# Mutating a nanobody against a Desulfuromonadia lipoprotein cytochrome c

The target was a lipoprotein cytochrome c with one heme-binding site, from Desulfuromonadia.

Target sequence: MRGLAPVAACMALALAAGCSGGSGAGGGELFATHCAGCHPQGGNTVHPEKTLARARREANGIRTVRDVAAYIRNPGPGMPAFGEAMIPPADALKIGEYVVASFP

Starting nanobody, numbered sequentially along the chain: QVQLQESGGGLVQAGGSLRLSCAASGSIFTILYAGWYRQAPGKEREQVAGIYSDGRTYYADSVKGRFTISRDNDTVYLQMNSLKPEDTAVYYCAAIVTIAALGGRIFAYWGQGTQVTVSS

Predicted structure:
């Protein structure tokens, strides 16, 4: 009963974790890689009024983690669109979590 | 790292045309998005056109139908037709790039600007 099933499940989970679509990096690291060059401290070096501050992003309908993840796929002018090859869906959600938590 | 150089500005009569060029050079980079911006005296800088890596474009309403943004490798162009005196401004290109030597981190770069003057 305890023999192969628990060990096999642990081994399968370890292998499956290596096959996920995400990078394994945390939201902060992902933000530093993809976002911070244009959004240092949550600002915007290209369109200075389009900051990541909560009031600014919520005025544009970007409220939740999922809203952030969706926005990076089809942003307004002046920001690149990030396809899933560059930012996989799991990583986009981590970025969304970071943005919502870090820029109240 | 990456430098952007605009060219093609100048003095032109209303109704005329100019073609601006923005040459990107430097470290190994990939352009994810490029845009043309303009700033007239006493006004805030505004975006007039943009182009994504997939070729999709954006135009401000004030220039739509008259201006065309395009890209050939690491050079970005703005074809400006039917120019009006209100198009008079310093035109800047901006590019958002990944830089391979910096772990693929993303940065924005600006050119120094080129003057466009449209006389009536």
């Amino acid at each position: 009963m305890r023999g192969l099933a628990p060990v096999a499940a642990c081994m399968a989970l370890a292998l499956a974790a290596g096959c996920s679509g995400g990078s394994g990096a945390g939201g902060g690291e992902l933000f530093a890689t993809h976002c911070a060059g244009c959004h240092p401290q949550g600002g915007n070096t290209v369109h200075p009024e389009k900051t990541l501050a909560r009031a600014r992003r919520e005025a544009n309908g970007i409220r939740t983690v999922r809203d952030v993840a969706a926005y990076i796929r089809n942003p307004g002018p002046g920001m690149p669109a990030f396809g899933e090859a560059m930012i996989p869906p799991a990583d986009a959600l981590k970025i969304g979590e970071y943005v919502v938590a870090s820029f109240p | 790292q990456v430098q952007l150089q605009e060219s093609g500005g100048g003095l032109v009569q209303a109704g005329g045309s100019l073609r601006l060029s923005c040459a990107a050079s430097g470290s190994i980079f990939t352009i994810l998005y490029a845009g043309w911006y303009r700033q007239a005296p006493g006004k805030e800088r505004e975006q007039v056109a943009g182009i994504y890596s997939d070729g999709r474009t954006y135009y401000a309403d004030s220039v739509k139908g008259r201006f065309t943004i395009s890209r050939d490798n690491d050079t970005v162009y703005l074809q400006m037709n039917s120019l009006k005196p209100e198009d008079t401004a310093v035109y800047y290109c901006a590019a958002i790039v990944t830089i391979a030597a910096l772990g693929g981190r993303i940065f924005a770069y600006w050119g120094q600007g080129t003057q466009v003057t449209v006389s009536s």

All structures and binding effects described here were computed, and none was measured.

## Design 1: I96W

When I96W was modeled, the complex was severely destabilized relative to the starting design, the initial incumbent. Ile96, in the binder's CDR3, had nestled against the target's Cys38, Val46 and Pro80, whereas the tryptophan variant had no dependable pose. An indole was probably too large for the space between those residues.

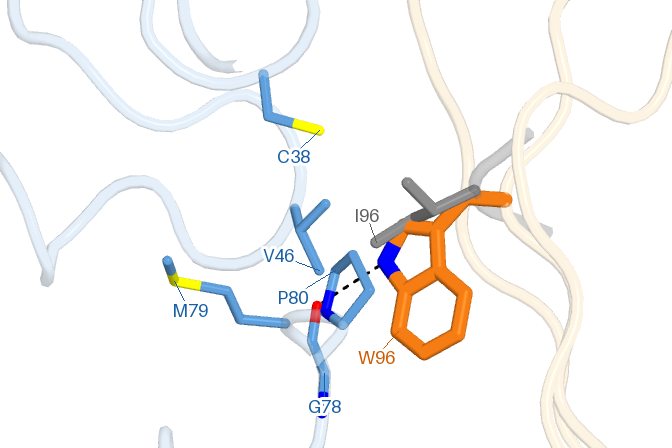
I96W beside target Cys38, Val46 and Pro80, with the old side chain gray, the new one orange and the target's residues blue. Throughout, dashed lines are the polar contacts of just the one model drawn; the text goes by what most predictions agree on, which may be fewer bonds.

## Design 2: Y58V

Y58V appeared to impair predicted binding badly. Tyr58 in CDR2 had rested against the target's Pro77, and with valine the binder could not be placed reliably. Aromatic rings pair well with proline rings, and a short, branched side chain likely could not supply that broad face.

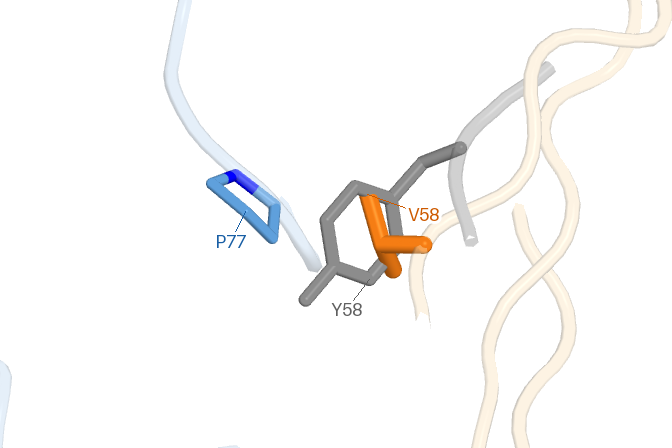
Y58V with the target's Pro77.

## Design 3: Y58S

According to the prediction, Y58S made the binder much worse at holding the target. Serine kept a hydroxyl but gave up the ring that had met the target's Pro77, and the pose again became uncertain. A small polar group was apparently no substitute for tyrosine.

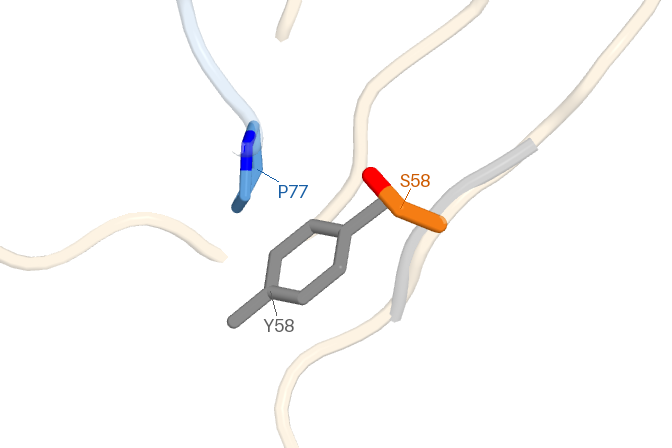
Y58S laid onto the earlier design's pose, next to target Pro77.

## Design 4: I106Y

Carrying I106Y, the binder was expected to attach far less firmly. Ile106 in CDR3 had made a backbone-to-backbone hydrogen bond with the target's Thr33 while its side chain lay against target His34 and Phe82. No credible pose emerged with tyrosine, whose long ring may have been impossible to fit without disturbing that backbone pairing.

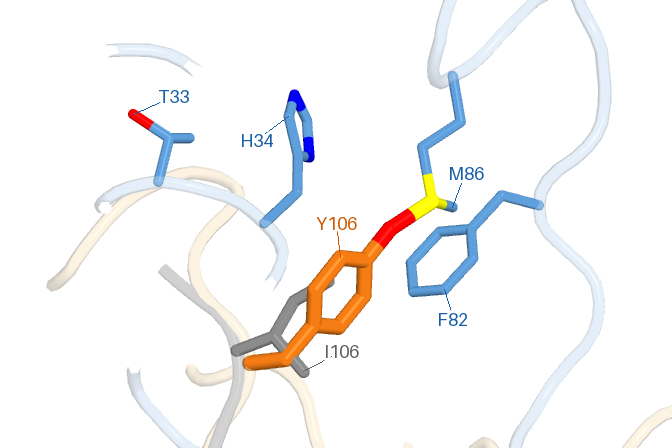
I106Y among target Thr33, His34, Phe82 and Met86.

## Design 5: L32P

The predicted affinity conferred by L32P trailed the incumbent's by a wide margin. Leu32 in CDR1 had made nonpolar contact with the target's Pro80 and Met86, while the proline variant's placement was unresolved. Proline has less reach than leucine and also restricts the backbone, so it could have both lost contact and reshaped the loop.

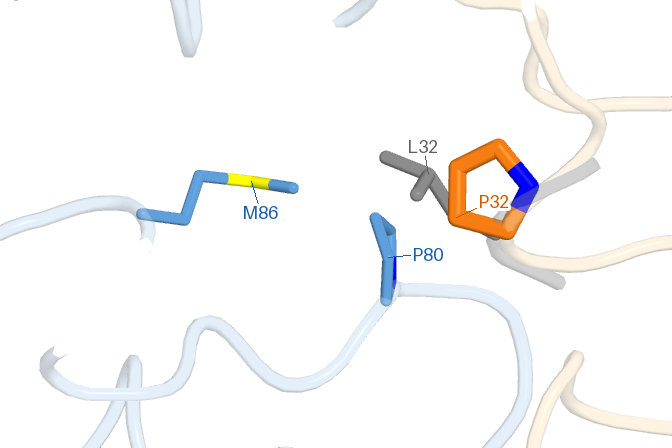
L32P with target Pro80 and Met86.

## Design 6: Y33K

Due to Y33K, the modeled interaction was seriously undermined. Tyr33 in CDR1 had lain against the target's Gly78, and lysine left no trustworthy binding geometry. Glycine exposes backbone that a flat ring can cover closely, and a flexible, charged chain was presumably a poor match for that surface.

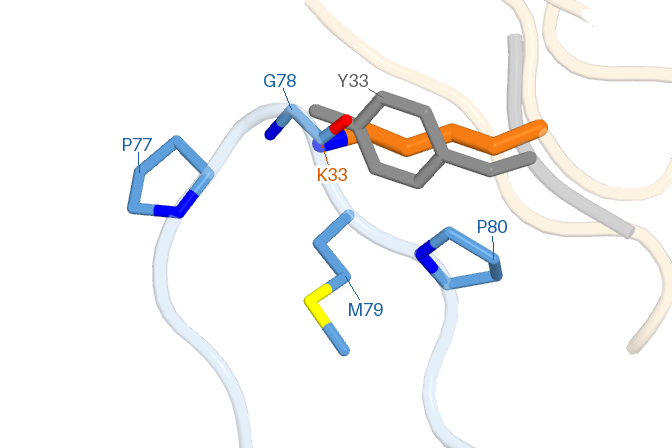
Y33K alongside target Pro77, Gly78, Met79 and Pro80.

## Design 7: F107Y

When F107Y was modeled, the complex was essentially unaffected. Phe107 in CDR3 had only grazed the target's Gly37 and Cys38, and tyrosine sat more fully against Gly37. The added hydroxyl found no hydrogen-bond partner on the target, which may be why it brought no advantage. The incumbent kept phenylalanine.

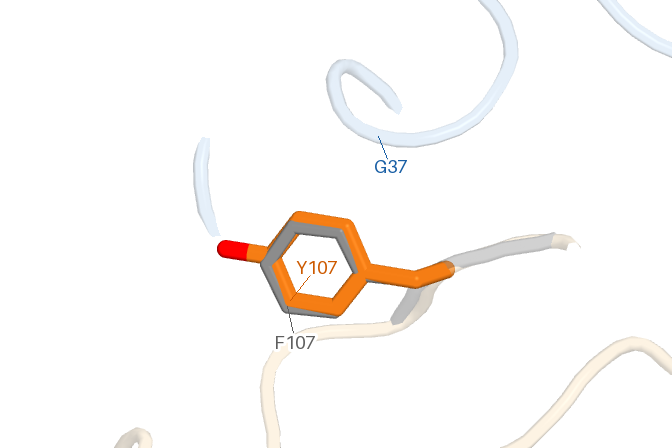
F107Y next to the target's Gly37.

## Design 8: T98I

T98I appeared to improve binding in the model, and this design became the incumbent. Both threonine and isoleucine at this CDR3 position merely brushed the target's Met86, so the contacts did not explain the gain. Isoleucine might have been a better nonpolar neighbor for methionine, or it might have steadied the loop. Subsequent designs carried T98I.

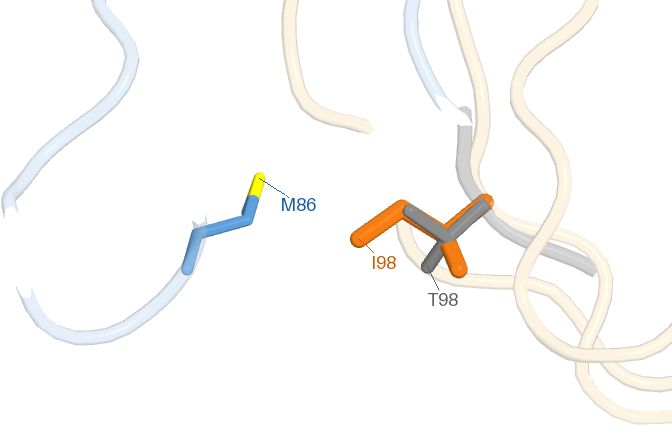
T98I near the target's Met86.

## Design 9: A108R

According to the prediction, A108R left the binder far worse at holding the target. Ala108 in CDR3 had been in light contact with target Gly37, Cys38, Thr45 and Val46. With arginine, no convincing arrangement was found. That confined, uncharged patch likely offered neither room for a long side chain nor compensation for its charge.

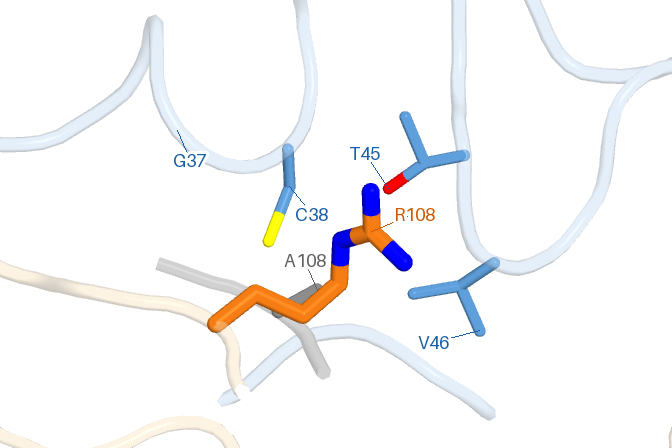
A108R with target Gly37, Cys38, Thr45 and Val46.

## Design 10: Y58M

With Y58M, the binder was predicted to attach much less firmly. Methionine did reach the target's Pro77, but only skimmed a residue that tyrosine had met squarely. Taken with valine and serine, this suggested that the position needed the flat aromatic face, and that length and hydrophobicity alone were not enough.

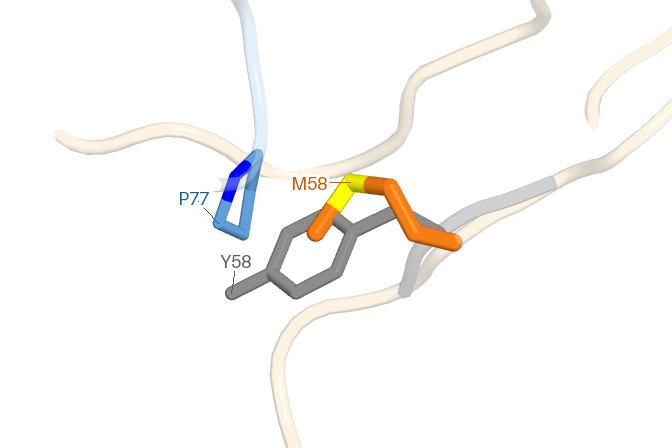
Y58M beside the target's Pro77.

## Design 11: I106A

The computed affinity with I106A fell far short of the incumbent's, and the pose was indeterminate. Alanine could in principle still form the backbone hydrogen bond to target Thr33, but it lacked the bulk that isoleucine had set against target His34 and Phe82. Since tyrosine had also fared badly, the site seemed to call for a medium-sized hydrophobic group.

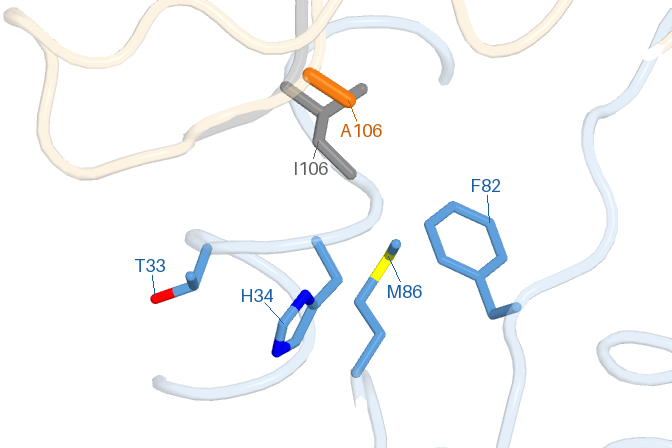
I106A with target Thr33, His34, Phe82 and Met86.

## Design 12: G104T

G104T heavily undermined the predicted interaction. Gly104 in CDR3 had made only glancing contact with the target's Thr33, yet threonine left the binder without a well-defined position. Glycine may have been needed for a backbone turn that other residues adopt poorly, or simply because there was no room for a side chain.

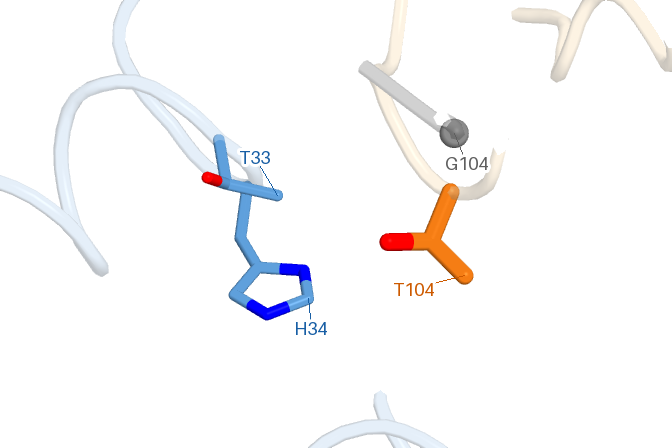
G104T near target Thr33 and His34.

## Design 13: R105K

When R105K was modeled, the complex was about as stable as before. In the incumbent, Arg105 of CDR3 lightly touched the target's Ala32 and Thr33, and lysine leaned more closely on Thr33. Both side chains are long and positively charged, which plausibly made them interchangeable here. Arginine was retained.

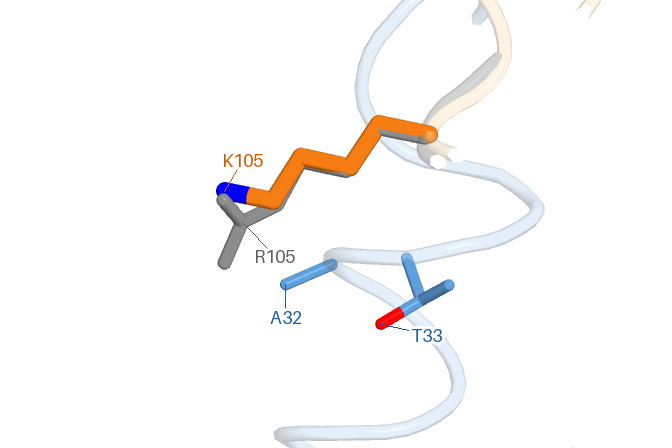
R105K with target Ala32 and Thr33.

## Design 14: G103A

G103A appeared to weaken predicted binding. Alanine at this CDR3 position kept the same marginal contact with the target's Thr33 that glycine had, so the contacts gave no explanation. The methyl group may have restricted a loop conformation that glycine allowed.

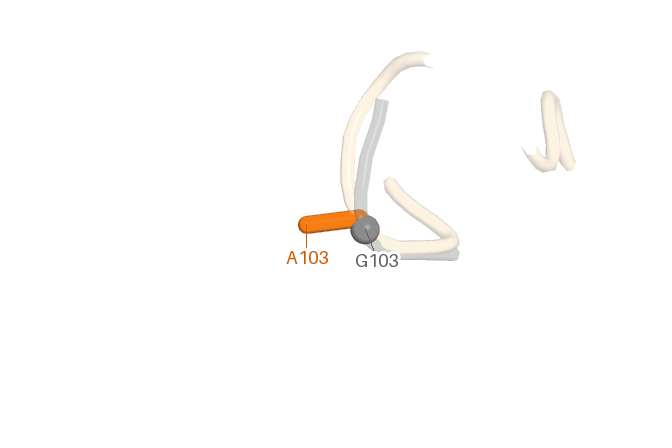
G103A, with no target residue close enough to be drawn.

## Design 15: R105S

According to the prediction, R105S made the binder worse at holding the target. Serine kept only a faint touch on target Thr33 and lost arginine's contact with Ala32.

Elsewhere, the binder's Tyr33 gained a hydrogen bond to the target's Gly78 backbone and contact with Pro80, while the binder's Tyr52 lost its own bond to that backbone. The binder's Gln47 also gained a hydrogen bond to target His47. These shifts made the cause hard to isolate, but lysine's tolerance suggested that length or positive charge mattered at position 105.

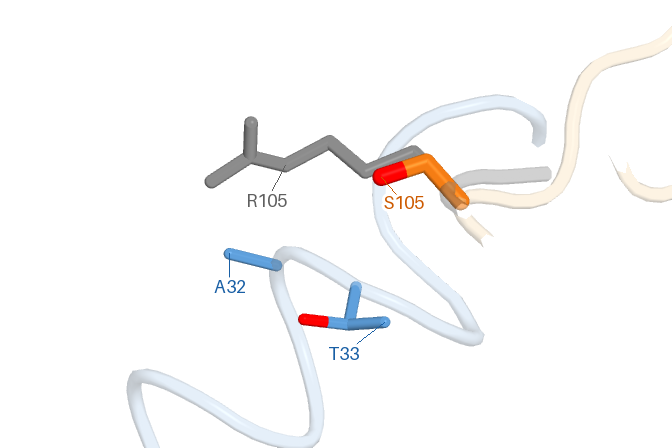
R105S beside target Ala32 and Thr33.

## Design 16: G104I

Carrying G104I, the binder was expected to hold on far less firmly. Where glycine had just reached the target's Thr33, isoleucine yielded no reliable complex. Polar threonine and nonpolar isoleucine had now fared alike, pointing to crowding or backbone strain rather than polarity. Both are beta-branched, though, so they did not rule out every side chain.

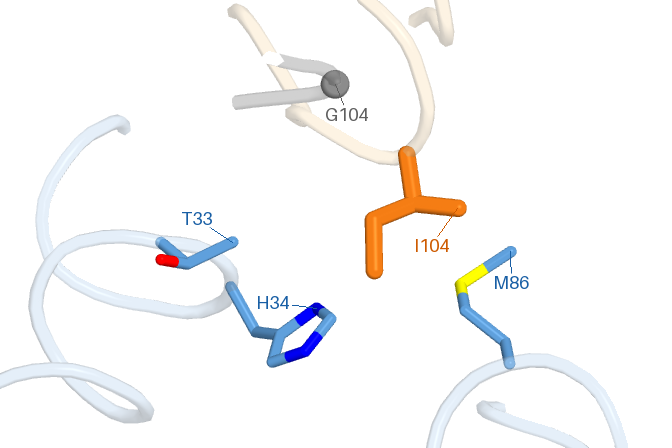
G104I with target Thr33, His34 and Met86.

## Design 17: L32V

The modeled affinity conferred by L32V lagged far behind the incumbent's. Valine preserved leucine's contact with the target's Pro80, and the binder's Ile98 even moved into closer contact with target Met86, so the contacts did not account for the drop. As with proline, the shorter reach or different backbone preference may have been responsible.

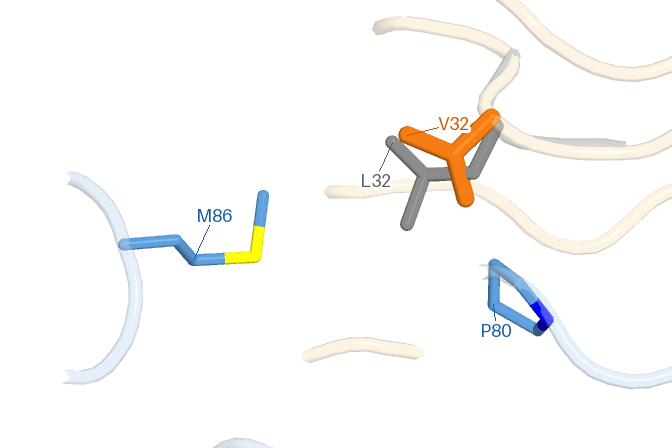
L32V beside target Pro80 and Met86.

## Design 18: A108P

Due to A108P, the predicted interaction was reinforced, and this design replaced the incumbent, keeping T98I. Proline settled against the target's Cys38 and Val46, which alanine had only grazed. Unlike arginine, its compact nonpolar ring probably filled the space without overcrowding it, and it may also have stiffened CDR3.

The rest of the interface adjusted too. The binder's Leu32 gained contact with target Met86, while its Tyr33 met target Met79 and took over the hydrogen bond to the Gly78 backbone from the binder's Tyr52. Tyr52 also lost contact with target Pro80, as did the binder's Ile96 with target Val46.

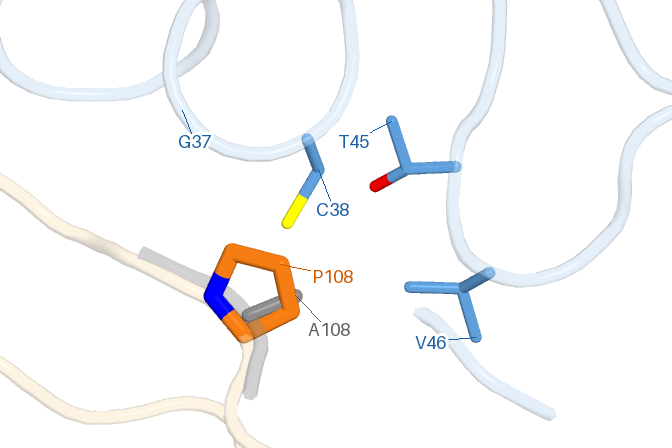
A108P with target Gly37, Cys38, Thr45 and Val46.

## Design 19: Y52Q

When Y52Q was modeled, the complex was stabilized, and the mutation joined the incumbent. Tyr52 in CDR2 had hydrogen-bonded to the backbone of target Pro75 and Gly76 and rested against Ala81. Glutamine bonded instead to the backbone of target Met79 and Ala81, with close contact to Pro80 and Ala81. Its amide can both donate and accept hydrogen bonds, which likely suited this stretch of exposed backbone.

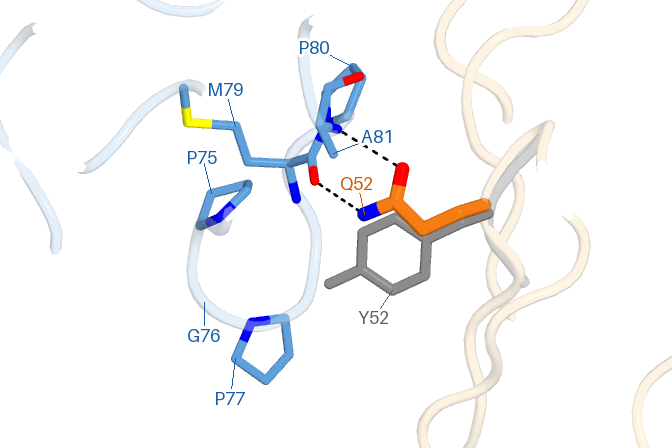
Y52Q alongside target Pro75, Gly76, Met79, Pro80 and Ala81.

## The resulting nanobody

The best design overall was Y52Q/T98I/A108P. It was predicted to bind far better than the starting nanobody, with a confidently modeled interface.

Final sequence: QVQLQESGGGLVQAGGSLRLSCAASGSIFTILYAGWYRQAPGKEREQVAGIQSDGRTYYADSVKGRFTISRDNDTVYLQMNSLKPEDTAVYYCAAIVIIAALGGRIFPYWGQGTQVTVSS

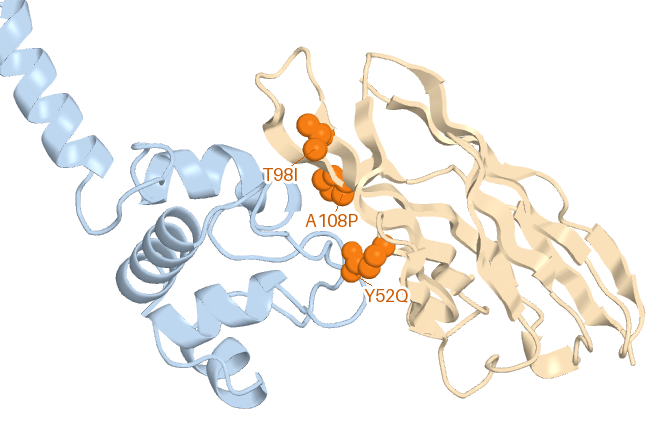
The whole final complex, with the target pale blue, the binder pale orange and the side chains that differ from the start as orange spheres.

## What this target wants from a binder

Along the target's loop from Pro77 to Ala81, the predictions favored ring contacts and hydrogen bonds to the backbone. On the binder, that meant Tyr58 against target Pro77, Tyr33 over target Gly78 to Pro80, and Gln52 bonding to target Met79 and Ala81. The binder's Leu32 covered target Pro80 and Met86, and isoleucine was preferred to threonine at binder position 98.

In CDR3, the predictions favored hydrophobic side chains of the right size. Ile96 met target Cys38 and Pro80, and Pro108 met target Gly37, Cys38 and Val46. Ile106 lay against target His34 and Phe82, with its backbone bonded to target Thr33. Binder positions 103 and 104 did best as glycine, 105 accepted arginine or lysine, and 107 accepted phenylalanine or tyrosine.

The binder's framework also took part in the final model. Its Tyr37 and Gln47 hydrogen-bonded to target His47, while its Arg45 and Trp110 engaged target Val46. In CDR2, Arg56 bonded to target Asn74. None of these binder positions was mutated, so their importance remained untested.

The predictions argued against large side chains at binder positions 96, 106 and 108, shorter ones at 32, 105 and 106, nonaromatic replacements at 33 and 58, and additions to the glycine pair. Even residues that scarcely met the target could be costly to change.